A nanobody against a DUF4154 domain-containing protein

A lysine flanked by aromatic residues marked the site on this DUF4154 domain-containing protein, with an alanine-rich stretch and several arginines nearby. All structures and binding outcomes here were computed, and none was measured.

Target sequence: MAGLSRFALRRRAVRSLALPALLAMLAWSGAAAAQPSVENQVKAAYLFKFAGFVEWPEGSFTRTDSPLQIGVAGNDALADQLEQMVAGRTVAGHAISVRKLRRGDALHGVHILFIGAGERSSVIDMLAAARGQSVLTVSDADDSIALGCMIAFVVAQDRLRFDVALGQVNSSRLRISARMLAAANRVQGAT

Starting nanobody: QVQLVETGGGLVQPGGSLRLSCTASGFTIGDSNMNWVRQAPGKGLEWLSLISAGTDDTSYADSVKGRFTISRDNAKNTLYLQMNSLQPDDTAVYFCARAEEPSLGDEDDDFGHWGQGTQVTVSS

Predicted complex (target, then binder):
Amino acid sequence: MAGLSRFALRRRAVRSLALPALLAMLAWSGAAAAQPSVENQVKAAYLFKFAGFVEWPEGSFTRTDSPLQIGVAGNDALADQLEQMVAGRTVAGHAISVRKLRRGDALHGVHILFIGAGERSSVIDMLAAARGQSVLTVSDADDSIALGCMIAFVVAQDRLRFDVALGQVNSSRLRISARMLAAANRVQGAT
Amino acid sequence: QVQLVETGGGLVQPGGSLRLSCTASGFTIGDSNMNWVRQAPGKGLEWLSLISAGTDDTSYADSVKGRFTISRDNAKNTLYLQMNSLQPDDTAVYFCARAEEPSLGDEDDDFGHWGQGTQVTVSS
């Protein structure tokens, strides 16, 4: 009788009627290496929510319907998952566009920049490139707040949360809503 | 079901003090990051203070730093806001809120559970 070890080679080896063959095919299909991690799903949800709870200064959108751009560097899987999550959605009349970025890429039109953990010099360089551009900077690097990032993803009590560096936000002319601040793990520079 | 109920609001004279309470049910208050937020008449929401789960580290908005103190009593499952040196522009509805992870779905206002609020009026 057809075992699971043989099913990967042939679709037509189905005696297994509906149930065993279907389960075997679903099991093989579900082994895709492209399955998003739960952690990236939560990060994508945060990035999407931030788009609705941050105000950019006048002039940050060329047109009233210009896209809100979320740049993602150092985590292409996160960028792909975020793109799927925001497809067909708008925030305050803006479609959400996701851009995969690399160190040295121009940040024109970017409203939110996520910088994945990686080489410290890459994180520093990308944060420096965002300085003065009214870009919400978000990172999951361990010391990103100390490096000048505005939002840091952290794990607190086995949950993914975020810290806010409010002083950094204020010097960028961004405003973070009270609802977003109330969801933070910590708010630094406010005390 | 998660519930947050604020009490302790009322009318107070300028310079006075008031302590707000927020009683939680359906969860253990010490395991969550908890916040106070207010909304003055005709204005948007203003974040005031946060107390962190586990560590009890606190943060305050500049507008209330030095005058307001957030604390909690885990045995009573209750969050507090001690408000001193109250002024007329502290008049607002005050809410407590529990921080939550965002929903993986597209649901607005899913940044946490909020109480219904308690009115504080500072008037001479």

Numbering runs sequentially along each chain and follows no antibody scheme. Each variant was made from the best design so far, the incumbent, and compared with it.

The first swap, D106S, replaced a CDR3 aspartate that formed a salt bridge with target R89. Predicted binding was essentially unchanged, and the starting design stayed. The serine only grazed target F48, K49 and R89, suggesting that the bridge had added little.

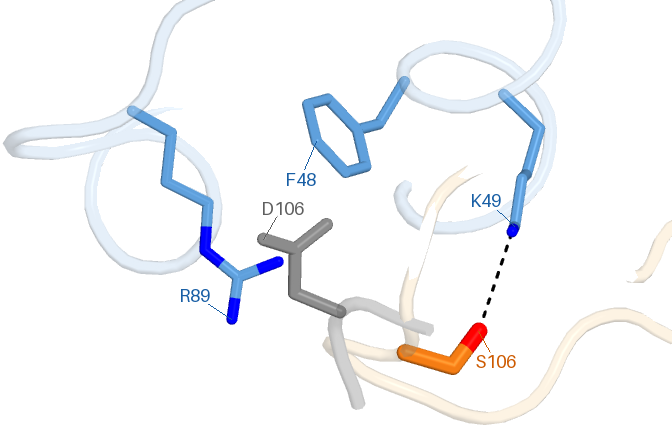
D106S is shown with target F48, K49 and R89, with the old side chain gray, the new one orange and target residues blue. Throughout, dashed lines are the polar contacts of just the one model drawn; the text goes by what most predictions agree on, which may be fewer bonds.

L104Y put a tyrosine in place of the CDR3 leucine resting against target A45. This variant was predicted to bind about as well as the incumbent and was not kept. The tyrosine lay against target M85, and binder D110 gained a salt bridge with target R179, with no evident net benefit.

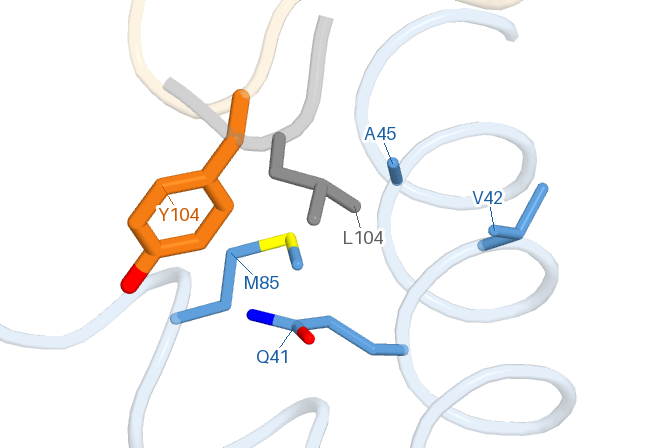
L104Y is shown with target Q41, V42, A45 and M85.

L104F and G105L changed that same leucine and the adjacent glycine, which had no lasting target contact. The pair was predicted to boost binding and became the incumbent. In a shifted pose, F104 nestled among target Y46, K49, F50, F53, F162, M180 and A183, while L105 covered target A45 and Y46. Binder E107 gained a salt bridge with target R89, and binder N33 lost a hydrogen bond to target N185. Burying this largely nonpolar patch probably drove the gain, though neither swap was tested alone.

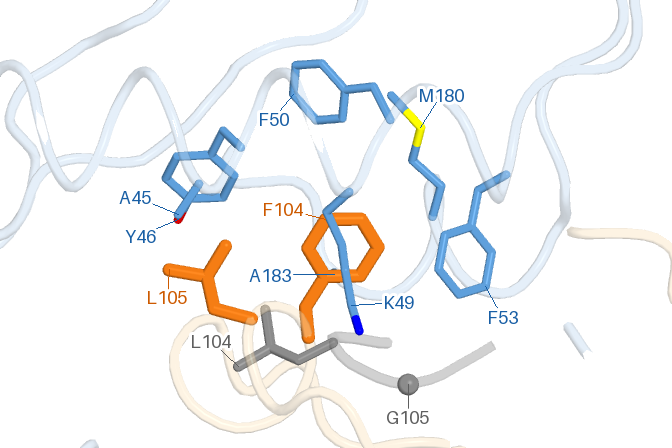
L104F and G105L are shown with target A45, Y46, K49, F50, F53, M180 and A183.

Next came S52I, at a CDR2 serine that brushed target N185 and R186, together with L105A, at the leucine covering target A45 and Y46. The variant was predicted to bind worse. The pose moved, I52 met target R186, and A105 had no stable partner. Losing the leucine's coverage may have outweighed contacts gained elsewhere, but the isoleucine could also have contributed.

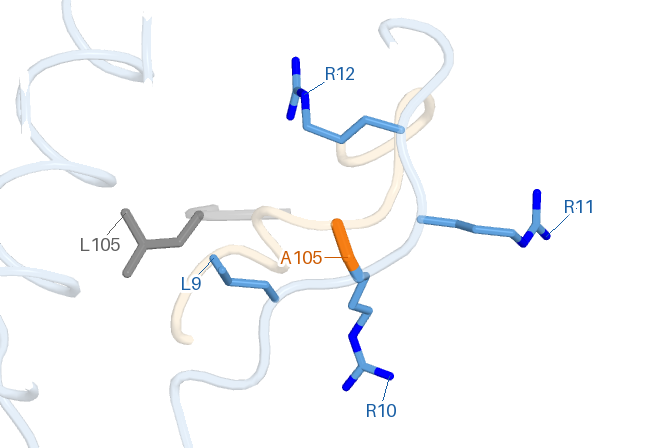
L105A is shown with target L9, R10, R11 and R12, with the old binder laid onto the new pose.

S59R replaced a CDR2 serine that hydrogen-bonded to the backbone of target V187. It was predicted to diminish binding sharply. No reliable pose emerged, so the cause is uncertain, but a long arginine may not fit where a small hydroxyl approached the main chain.

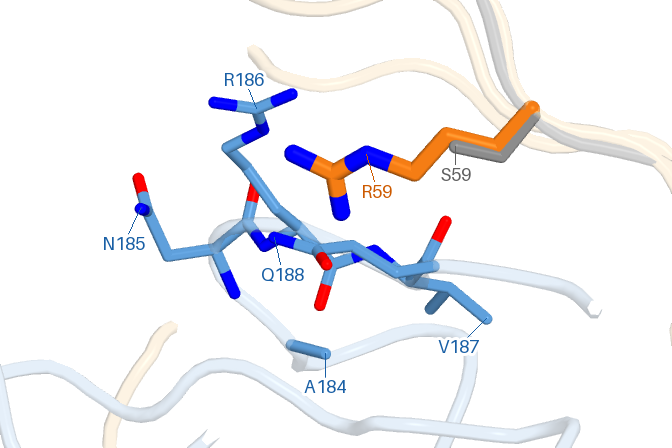
S59R is shown on the earlier design's pose with target A184, N185, R186, V187 and Q188.

N35V and L105F were tried together. The CDR1 asparagine had touched target A182 and hydrogen-bonded to its backbone, while the leucine lay on target A45 and Y46. The variant was predicted to bind far worse and could not be placed with confidence. A lost hydrogen bond or crowding by the ring could have been responsible.

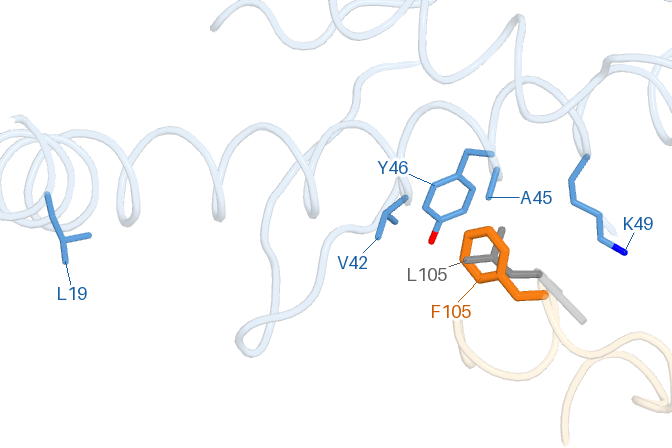
L105F is shown with target L19, V42, A45, Y46 and K49.

N35K changed the same asparagine, alongside E107H at the CDR3 glutamate paired with target R89. Together they were predicted to diminish binding greatly. Again there was no dependable pose. Lysine may have been too long for the space beside target A182, though its effect could not be separated from the histidine's.

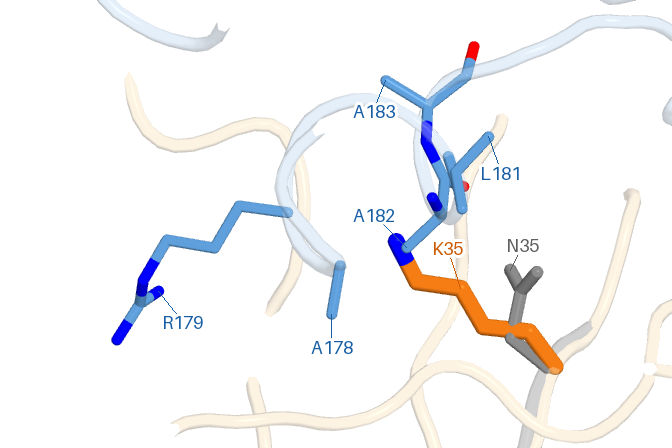
N35K is shown on the earlier design's pose with target A178, R179, L181, A182 and A183.

S52D placed a charge at the CDR2 serine lying lightly against target N185 and R186. This variant was predicted to bind worse. The aspartate made the same faint contacts as the pose shifted and binder E101 reached target R161. With no salt bridge to target R186, the charge may have gone uncompensated.

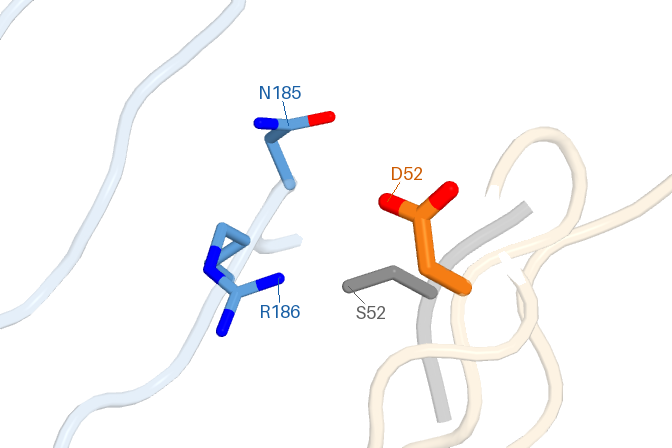
S52D is shown with target N185 and R186.

D108Q neutralized a CDR3 aspartate that only skirted target R12 and K49. The swap was predicted to diminish binding. The pose changed and the glutamine held no persistent contact. The contacts explain little here, although longer-range attraction to those basic residues may have been lost.

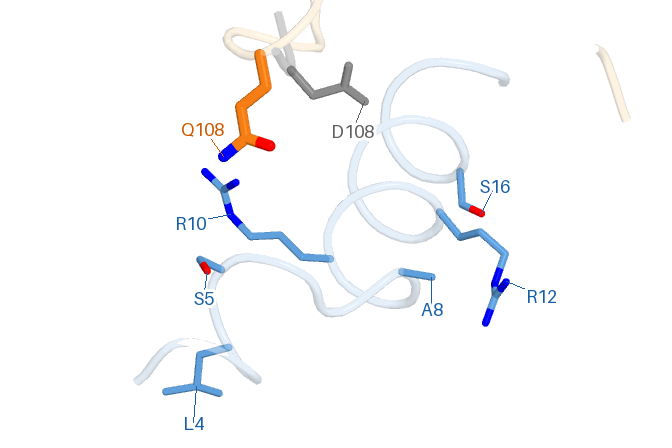
D108Q is shown with target L4, S5, A8, R10, R12 and S16.

P102E replaced a CDR3 proline in marginal contact with target L23 and R159. The variant was predicted to bind better and took over as incumbent. In the adjusted pose, E102 formed a salt bridge with target R159, and binder E101 settled against target R161. Charge pairing was the likely benefit, perhaps helped by a freer loop backbone.

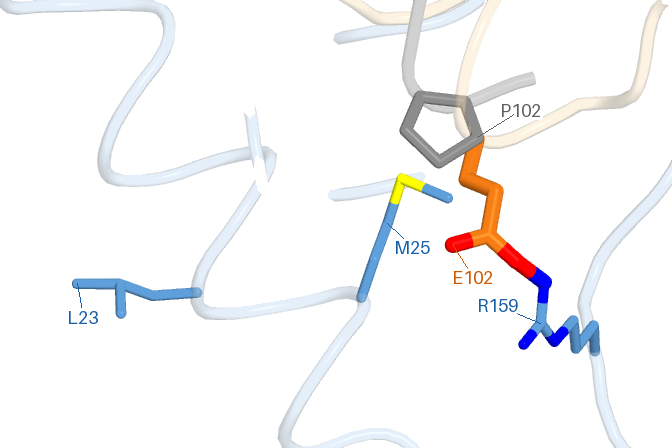
P102E is shown with target L23, M25 and R159.

N33T and D57F altered a CDR1 asparagine that hydrogen-bonded to the backbone of target A184 and N185, and a CDR2 aspartate bridged to target R186. The combination was predicted to bind worse. T33 kept the backbone bonds, while F57 lay against target L166, L181, V187 and G189. The pose shifted, and despite other new CDR2 contacts, framework W47 left target L166 and L181 and framework L45 left target R179. The new packing apparently did not repay the lost bridge and framework contacts.

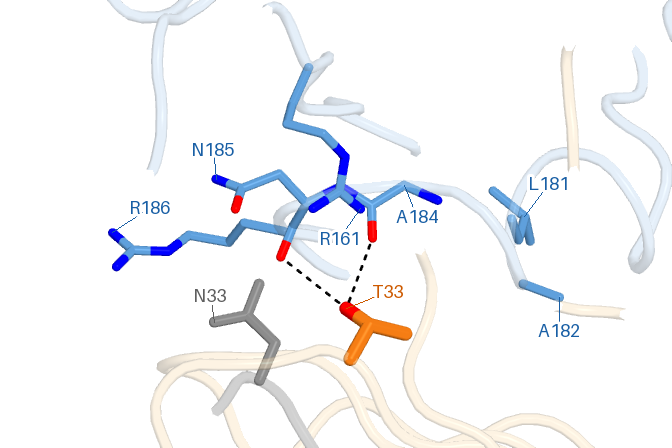
N33T is shown with target R161, L181, A182, A184, N185 and R186.

N33D alone put an acid at that backbone-binding asparagine. It was predicted to diminish binding severely. The aspartate formed a salt bridge with target R161 in place of the backbone bonds, and binder A99 lost contact with target A183. Unlike asparagine or threonine, a charged aspartate has no side-chain hydrogen to donate, which probably mattered here.

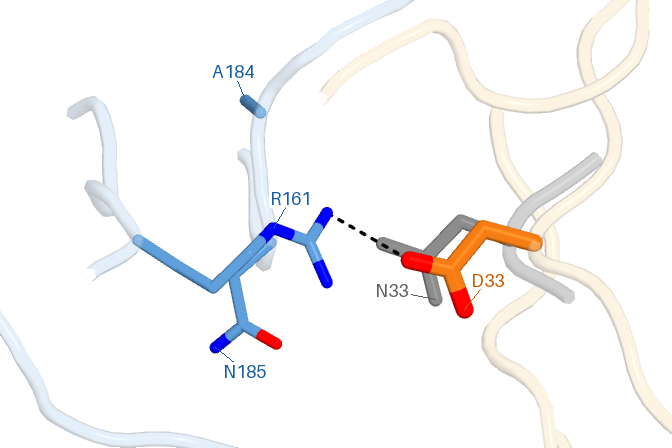
N33D is shown with target R161, A184 and N185.

F104L and E107D shortened the phenylalanine in the target's aromatic pocket and a glutamate that by then rested on target A18. The variant was predicted to bind worse. L104 retained target F53, F162, M180 and A183 but not Y46, K49 or F50, and D107 only brushed target R12 and K49. Binder L45 and A99 also lost contacts. An underfilled pocket was a plausible cause, though the swaps were not separated.

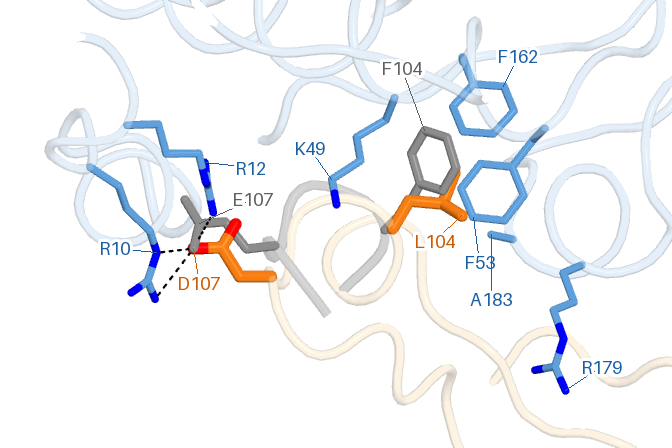
F104L and E107D are shown with target R10, R12, K49, F53, F162, R179 and A183.

N35V was then tried by itself, at the asparagine bonded to the backbone of target A182. It was predicted to bind far worse. Valine still touched that alanine but made no hydrogen bond, which points to the bond as important. Its loss could also account for both earlier variants at this position.

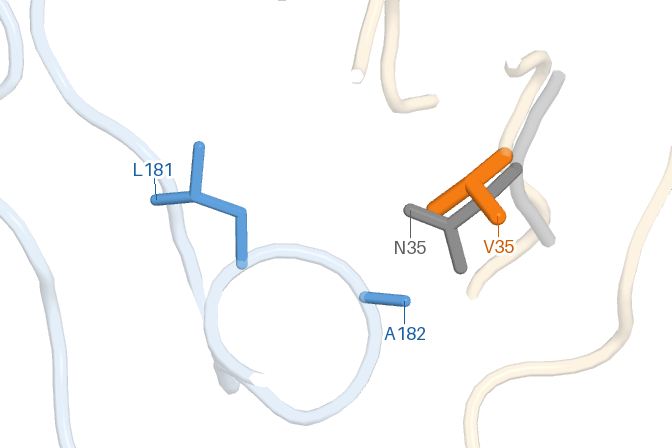
N35V is shown with target L181 and A182.

S103D changed a CDR3 serine that had no regular contact with the target. The swap was predicted to boost binding and was carried forward. The aspartate had no regular partner either, so the contacts do not explain the gain. General attraction to a basic site is one possibility.

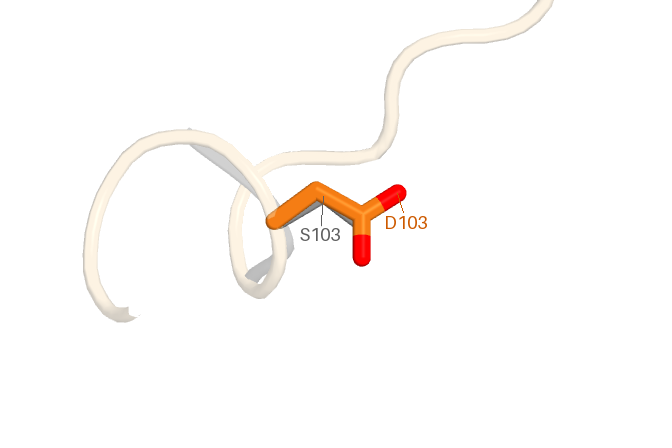
S103D is shown with no target residue close enough to be drawn.

F104Q and L105D made polar the two CDR3 residues that filled the target's aromatic pocket and covered its A45 and Y46. This variant was predicted to bind much worse. Q104 ended up just touching target V38, Q41 and V42, and D105 found no lasting partner. Binder E102 bridged to target K49 in the altered pose, but that apparently could not replace the buried nonpolar surface.

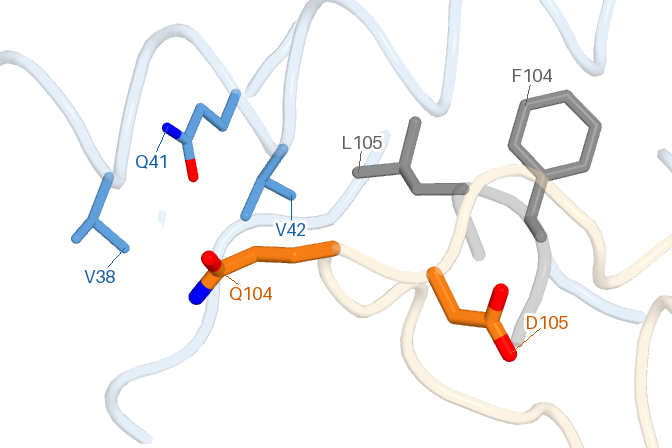
F104Q and L105D are shown with target V38, Q41 and V42, with the old binder laid onto the new pose.

L50I reshaped a CDR2 leucine at the fringe of target L181, A184 and N185. Predicted binding stayed about level, and the incumbent remained. The isoleucine grazed target A184 and V187, while framework K65 gained a hydrogen bond to the backbone of target A190. So loose a position seemingly tolerated either shape.

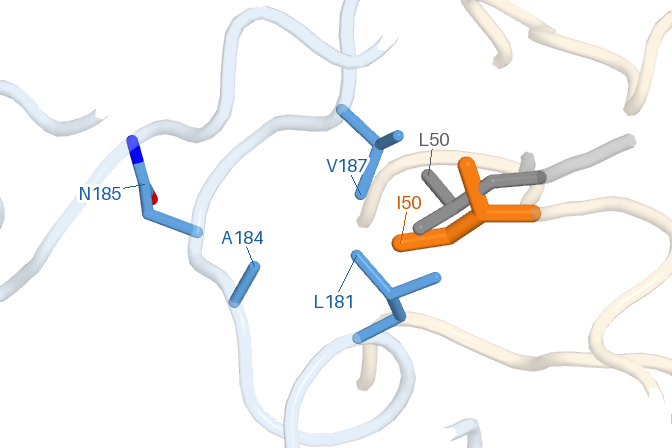
L50I is shown with target L181, A184, N185 and V187.

E100T and D106S removed two CDR3 acids, the first in slight contact with target R159 and A183, the second by then without a steady partner. The pair was predicted to bind better and was kept. The pose shifted, T100 grazed target A183, and the backbone of S106 hydrogen-bonded to target K49. Binder L45 and F111 lost contact with target R179 and A183, respectively. Shedding unpaired charges may have helped the loop settle. D106S had been neutral in the starting design, but the loop had since changed, so neither swap can take sole credit.

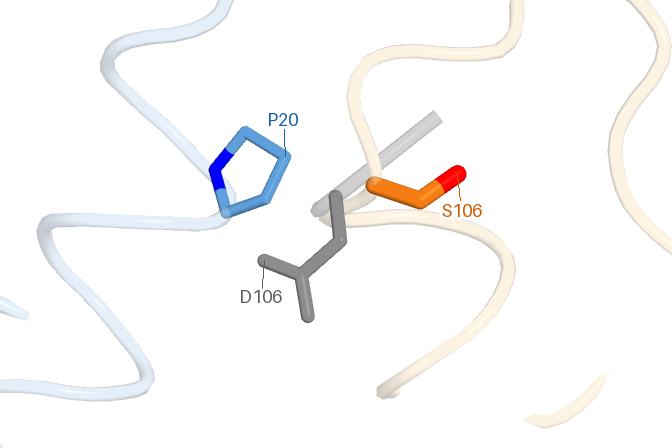
D106S is shown with target P20, with the old binder laid onto the new pose.

That variant was the best overall, carrying E100T, P102E, S103D, L104F, G105L and D106S, all in CDR3. It was predicted to bind far better than the start, with a confidently modelled interface.

Final nanobody: QVQLVETGGGLVQPGGSLRLSCTASGFTIGDSNMNWVRQAPGKGLEWLSLISAGTDDTSYADSVKGRFTISRDNAKNTLYLQMNSLQPDDTAVYFCARATEEDFLSEDDDFGHWGQGTQVTVSS

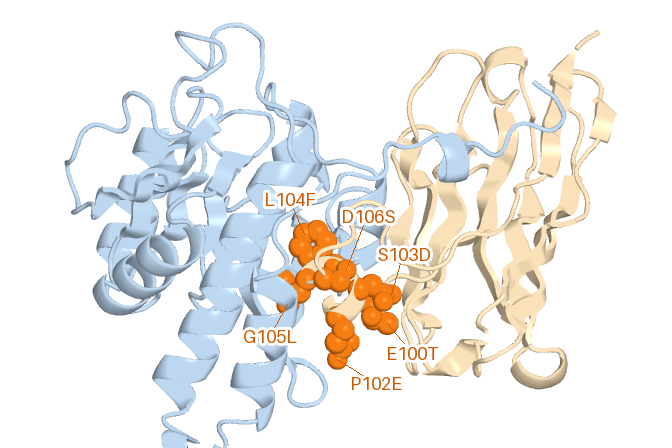
The final complex is shown with the target pale blue, the binder pale orange and the side chains that differ from the start as orange spheres.

The predictions favored a binder with phenylalanine at 104, filling the pocket around target Y46, F50, F53 and F162, and leucine at 105 over target A45 and Y46. They also favored compact, neutral hydrogen-bonding side chains at binder N33, N35 and S59, facing the target backbone from A182 to V187. Binder W47, F111 and W114 supplied further packing but were never varied.

Acids were favored at selected CDR3 positions, including 102, 103 and 108. In the final model, however, the salt bridges ran from binder E101 to target R159 and R161 and from binder D109 to target K49, the lysine among the aromatics. The predictions argued against acids at binder 33 or 52, valine at 35, arginine at 59 and, on the evidence of paired swaps, smaller or polar residues at 104 and 105.